Researcher: This site on a putative quinol monooxygenase from Phaeobacter mixes hydrophobic side chains with glutamates. How can a nanobody cover the greasy parts without burying charges that have no partner?

The target is: MQEAIIVTIKPIRETREAIISMLKEMIRKTQDFPGCLTARFLDSQDRKELVIFQVWDSSEALEAYLTWRAERGDFMQINDYIEEEQVFRTYSVLV

The starting nanobody is: DVQLVESGGGLVQPGGSLRLSCAASESLSRIYLMAWYRQGPGEQRELVAVIGRSGRATYADSVKGRFTISRDNAKNMVYLLMSNLRPEDTAVYYCNRLGGVPWGQGTQVTVSS

Computed backbone of the complex, before any changes:
């Protein structure tokens, strides 16, 4: 069963460009990770919210990816640039 | 927001065992990955173990074979069973979801002869 994840991030205004640059590089690597079907990095119209949207060929692939990011310390690094906790939501893909 | 409360720390001799507990204020079924971190004196907080909703666990090299992470989604609990403890395991241990802020108070583990 394909699985999607949406991550919502509220960047600190003063360092917004830094986190955008960092996440662009990370998402490029995500696109090549085993089982990643798509990965997009989105900006809201009011520029106050960033969204990471990914689709994975299985929940196991998504878990492996997130574990790999955690082992690298990437989630702790991102926390220095955000106003609020990242919001993670996962979905089963129906079509 | 999820509130996370760590407990189970204490003073233990080298070679001893402890089980740490993490109580969540809401259902863990909404939380894809849970983790234990630790912070020793003067050190950066480091990842110790990660567990997914499936029960798949991954460990830092320094604790492989000695520590076991588990989660009980029905009880909204995450556990860290620590065995064969060494003085270098002395730290404040924190439970959190990946990407989670803020941190709880943690639970102190002290391994001393």
């Amino acid at each position: 069963m394909q699985e999607a994840i949406i991550v919502t991030i509220k960047p600190i205004r003063e360092t917004r460009e830094a986190i955008i640059s960092m996440l662009k590089e990370m998402i490029r690597k995500t696109q090549d990770f085993p089982g990643c079907l798509t990965a997009r990095f989105l900006d809201s119209q009011d520029r106050k919210e960033l969204v990471i949207f990914q689709v994975w060929d299985s929940s196991e692939a998504l878990e492996a990816y997130l574990t790999w990011r955690a082992e690298r310390g990437d989630f702790m690094q991102i926390n220095d640039y955000i106003e609020e906790e990242q919001v993670f939501r996962t979905y089963s893909v129906l079509v | 927001d999820v509130q996370l409360v760590e407990s189970g720390g204490g003073l233990v001799q080298p070679g001893g065992s402890l089980r740490l507990s993490c109580a969540a204020s809401e259902s863990l079924s909404r939380i894809y990955l849970m983790a234990w971190y630790r912070q020793g004196p003067g050190e950066q907080r480091e990842l110790v173990a990660v567990i997914g909703r499936s029960g798949r666990a991954t460990y830092a090299d320094s604790v492989k074979g000695r520590f076991t992470i588990s989660r009980d989604n029905a009880k909204n609990m995450v556990y860290l069973l620590m065995s064969n403890l060494r003085p270098e395991d002395t730290a404040v241990y924190y439970c959190n979801r990946l990407g989670g802020v803020p941190w709880g108070q943690g639970t102190q583990v002290t391994v001393s002869s």

Modeller: All structures and outcomes here come from computation, not measurement. Each step is compared with the baseline, the best design so far. Numbering is sequential along each chain, and residues belong to the nanobody unless I assign them to the target.

Researcher: What does G52→Q do in CDR2?

Modeller: It scores below the baseline. Glycine only grazes target E63, and the glutamine variant cannot be placed reliably. There may be little room for a side chain here.

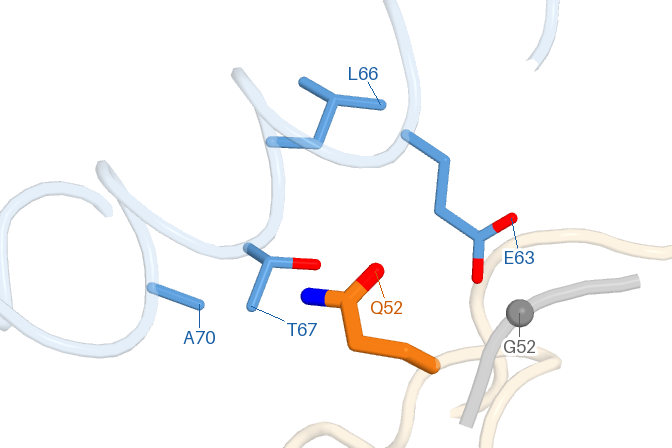
G52→Q near target E63, L66, T67 and A70, with the old residue gray, the new one orange and target residues blue. Throughout, dashed lines are the polar contacts of just the one model drawn; the discussion ignores those that don't recur across predictions.

Researcher: And Y32→L in CDR1?

Modeller: That scores about level, so tyrosine stays. Leucine still lies against target L62 and E63, but trades target T90 and a hydrogen bond to the target's S59 backbone for contact with target L66. The G99 backbone also gains a bond to target Q86, so gains and losses may cancel.

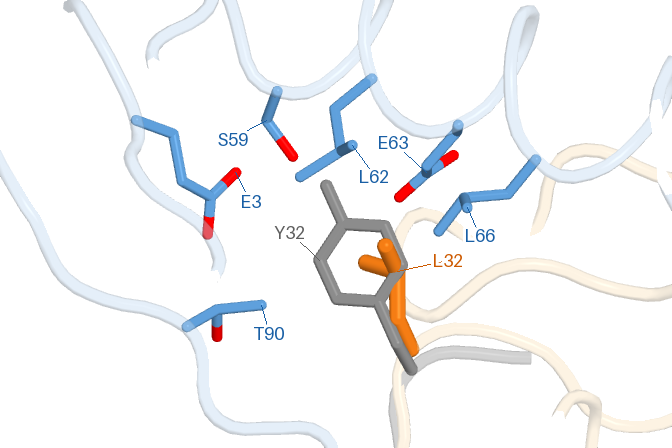
Y32→L beside target S59, L62, E63, L66 and T90.

Researcher: What about V50→K in CDR2?

Modeller: It scores far below the baseline. Valine sits at the edge of contact with target T67 and A70, while lysine leaves no dependable arrangement. A long, charged side chain probably fits poorly there.

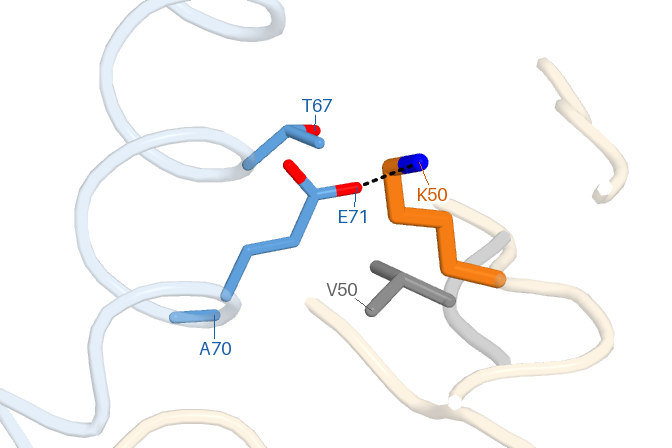
V50→K near target T67, A70 and E71.

Researcher: How does R53→V fare in the same loop?

Modeller: This scores above the baseline and replaces it. Arginine only brushes target E3, E63 and T90, whereas valine's backbone hydrogen-bonds to target E63. Elsewhere, T58 gains a bond to target E71 and P102 meets target E85, though L47 leaves target A70. The branched valine may settle the loop in a useful shape.

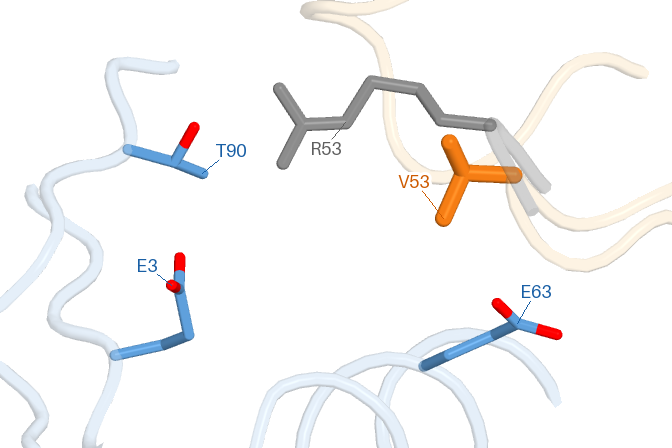
R53→V with target E3, E63 and T90.

Researcher: Suppose Y32→D and L33→D in CDR1 come with L98→P in CDR3?

Modeller: Together they score far below the baseline. There, Y32 covers a patch around target L62, L33 rests on target L66, and L98 on target F75. The variant has no trustworthy pose. Charges facing hydrophobic surface are a plausible cause, but no change is isolated.

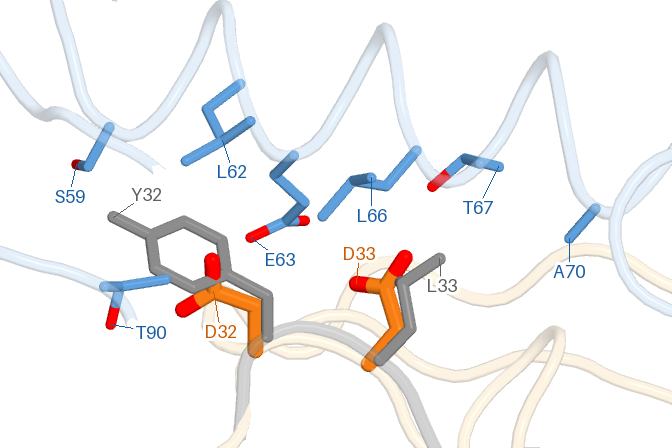
Y32→D and L33→D, overlaid on the earlier design's pose, near target L62, E63 and L66.

Researcher: What of Y32→A with S54→I and R56→Y in CDR2?

Modeller: That set scores far below the baseline too, with no convincing placement. It removes Y32's ring and the S54 hydroxyl that bonds to target E63, which R56 hardly reaches. Either loss could matter, but their effects cannot be separated.

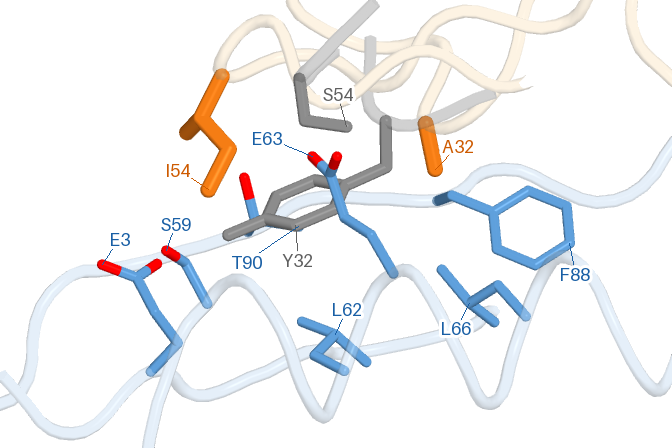
Y32→A and S54→I among target E3, L62, E63, L66 and T90.

Researcher: What happens with G99→P in CDR3?

Modeller: It scores above the baseline and is carried forward with V53. Glycine merely skims target E85 and Q86, but proline nestles against target F75 and F88. Its ring offers nonpolar surface to those aromatics and may also stiffen the loop.

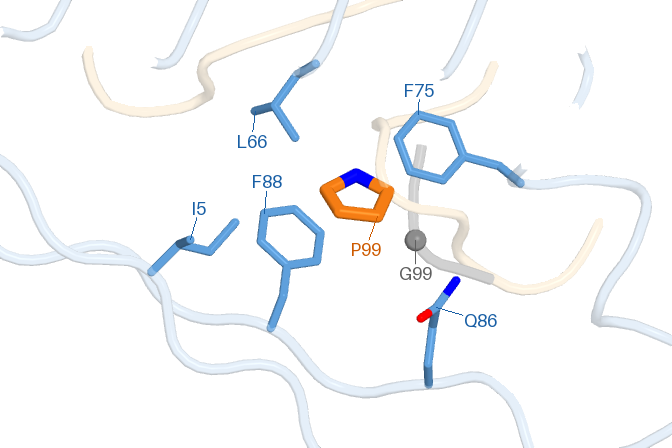
G99→P near target I5, F75, Q86 and F88.

Researcher: And S54→L?

Modeller: Leucine scores far below the baseline. Serine hydrogen-bonds to target E63 through both backbone and side chain. Leucine makes neither bond and leans on target E60 instead, apparently a poor exchange.

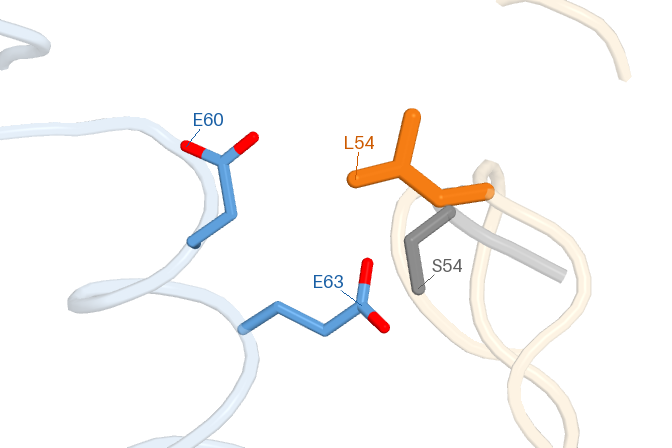
S54→L beside target E60 and E63.

Researcher: How about S54→T?

Modeller: Threonine scores below the baseline. Its hydroxyl still bonds to target E63, but the backbone bond goes, perhaps because the extra methyl disturbs the fit. T58 also loses its bond to target E71, and D1 approaches the similarly charged target E85.

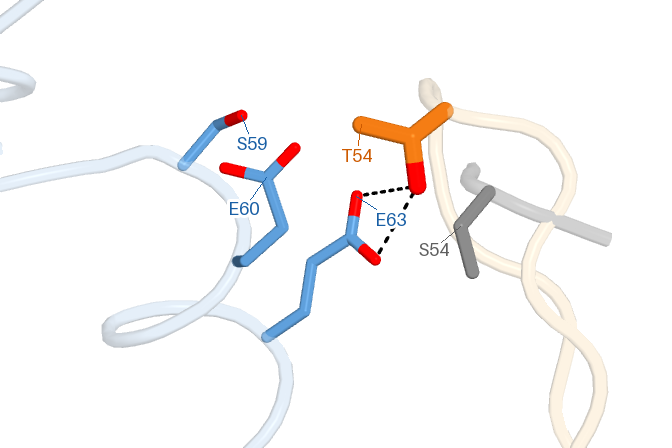
S54→T beside target S59, E60 and E63.

Researcher: What does L33→Y give?

Modeller: A design scoring far below the baseline. Leucine meets target L66, a natural hydrophobic pairing, while the tyrosine variant finds no reliable pose. The larger ring may not fit.

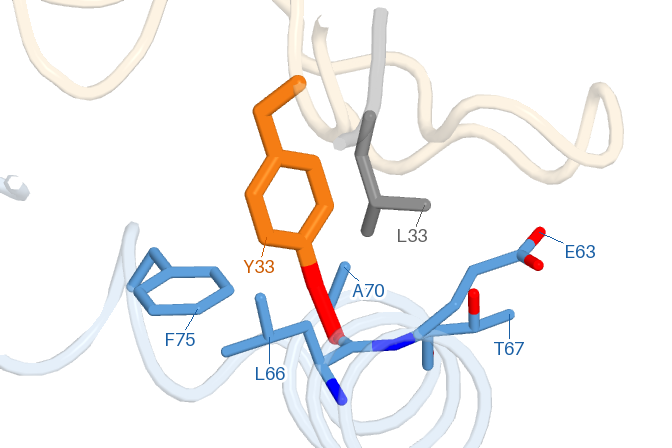
L33→Y near target L66, T67, A70 and F75.

Researcher: And L33→G?

Modeller: This also scores far below the baseline, with its placement uncertain. Glycine has no side chain to offer target L66. Taken with tyrosine, it suggests that this position needs a hydrophobic group of about leucine's size.

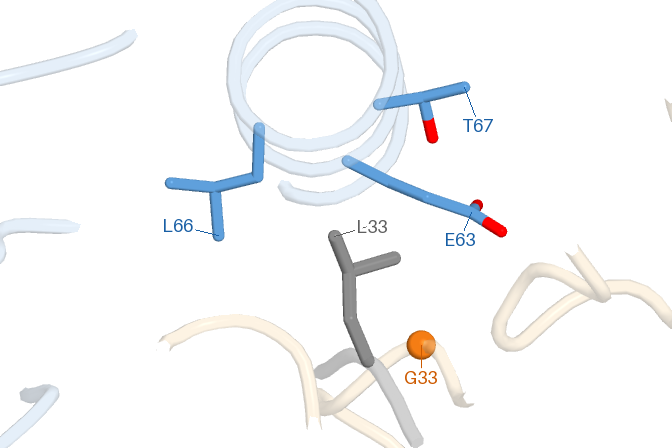
L33→G near target E63, L66 and T67.

Researcher: What if T58→N in CDR2 accompanies P99→W and P102→Y in CDR3?

Modeller: The combination scores far below the baseline. Tryptophan adds target V7 and Q86 to proline's contacts, and Y102 stays on target E85, but N58 touches target T67 instead of bonding to target E71. The nanobody shifts, with Y32 losing target E3 and S59, and Y37 losing target M76. Added bulk may disrupt the wider fit, though no single change can be blamed.

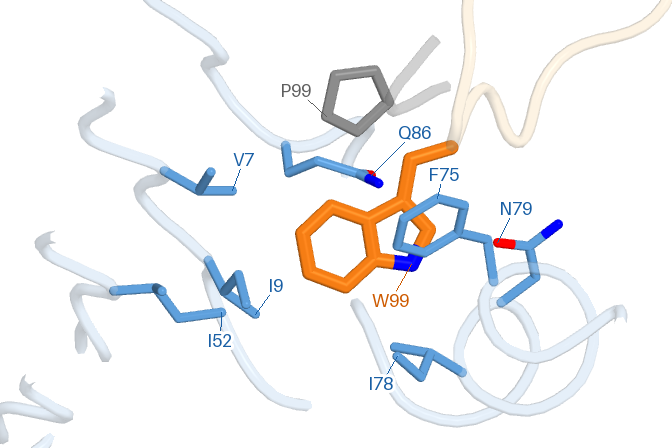
P99→W among target V7, F75, N79 and Q86.

Researcher: How do Y32→I, T58→A and, in CDR3, V101→G fare?

Modeller: They score above the baseline, and all three are kept. I32 retains target L62, E63 and T90, giving up target S59 and L66 and a hydrogen bond to target E3. A58 cannot keep threonine's bond to target E71. Position 101 remains marginal to target E85, and P102 loses that contact. These losses do not explain the improvement, and the credit belongs to the set.

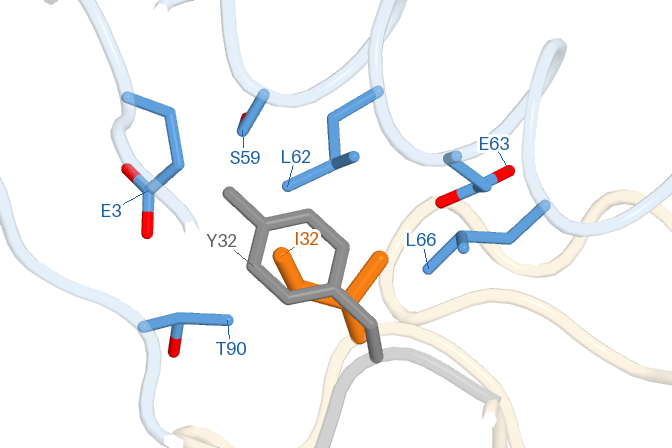
Y32→I with target E3, L62, E63, L66 and T90.

Researcher: What about L33→Y with P99→I and G100→F?

Modeller: This step scores far below the baseline and yields no credible pose. In the baseline, L33 meets target L66, P99 meets target I5, F75 and F88, and G100 scarcely reaches the target. L33→Y was damaging alone and might suffice, so the other changes are hard to judge.

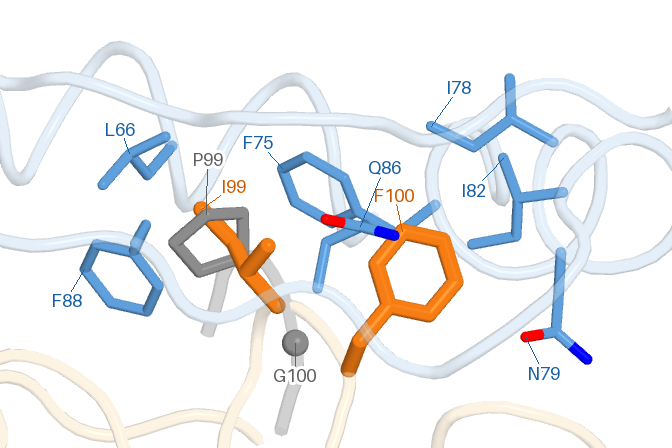
P99→I and G100→F near target F75, N79, Q86 and F88.

Researcher: And V50→D, G52→R and L98→D together?

Modeller: They score far below the baseline, again without a settled pose. V50 and G52 make only glancing contact, while L98 lies on target F75. Aspartate is a poor partner for that ring, but charge or crowding in CDR2 could also contribute.

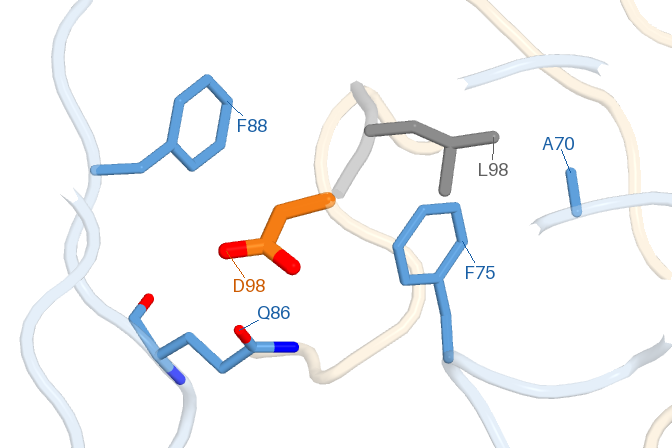
L98→D, overlaid on the earlier design's pose, near target A70, F75, Q86 and F88.

Researcher: What does R97→S do in CDR3?

Modeller: Serine scores below the baseline. Arginine lies against target F88, whereas serine holds no consistent contact, and P99 loses target I5. Arginine's reach seems useful here, even without the salt bridge it makes to target E85 in the starting design.

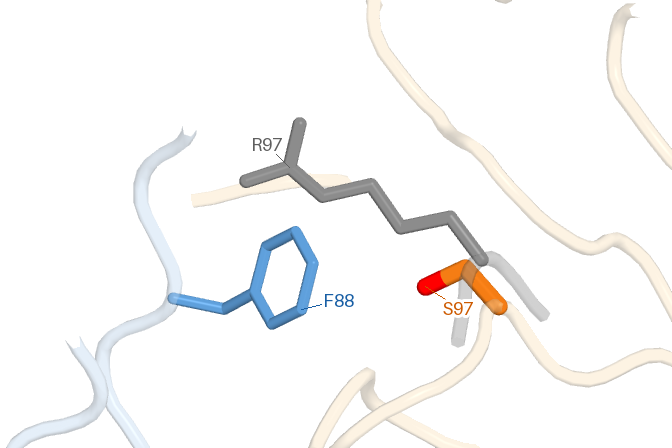
R97→S beside target F88.

Researcher: And S54→N?

Modeller: It scores far below the baseline. Both bonds to target E63 vanish, and asparagine only brushes target E60. A new V50 contact with target T67 and a P99 backbone bond to target Q86 do not compensate. Polarity alone seems insufficient without serine's compact geometry.

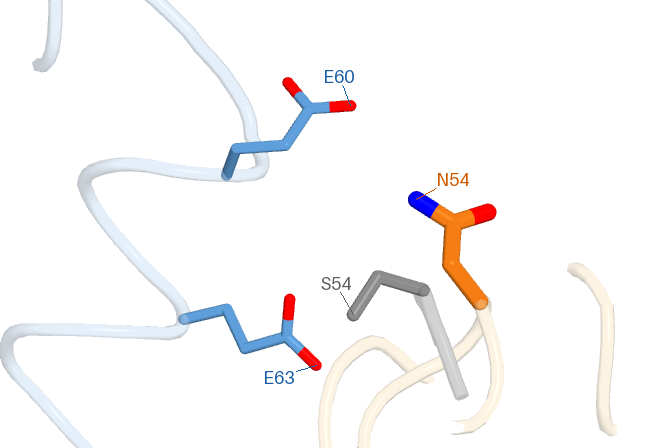
S54→N beside target E60 and E63.

Researcher: Which design is best overall?

Modeller: The one carrying Y32→I, R53→V, T58→A, G99→P and V101→G. It scores far above the start, and its interface is predicted with moderate confidence.

Its sequence is: DVQLVESGGGLVQPGGSLRLSCAASESLSRIILMAWYRQGPGEQRELVAVIGVSGRAAYADSVKGRFTISRDNAKNMVYLLMSNLRPEDTAVYYCNRLPGGPWGQGTQVTVSS

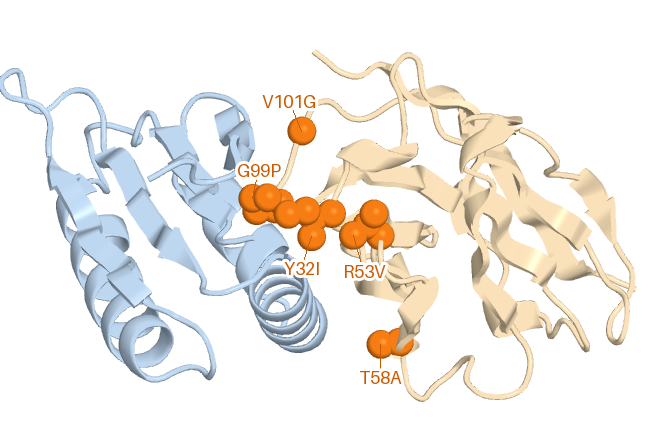
The whole final complex, with the target pale blue, the nanobody pale orange and side chains that differ from the start as orange spheres.

Researcher: What does this target want from a binder?

Modeller: The predictions favor precise hydrogen bonding beside well-fitted hydrophobic contacts. Target E63 takes bonds from the V53 backbone and from S54, where serine outranks threonine, asparagine and leucine. Position 33 favors leucine against target L66, while position 32 accommodates tyrosine, leucine or, in combination, isoleucine against target L62.

In CDR3, the long R97, the nonpolar L98 and the compact P99 ring cover the patch formed by target I5, F75 and F88. Framework Y37, R45 and W103 surround target M76, and L47 meets target A70 and E71, though no step tests them.

The predictions disfavor lysine at 50, glutamine at 52, shortening 97 to serine, making 33 much larger or smaller, and disturbing the bonds to target E63. Despite the site's glutamates, they favor fit over simply adding positive charge or bulk.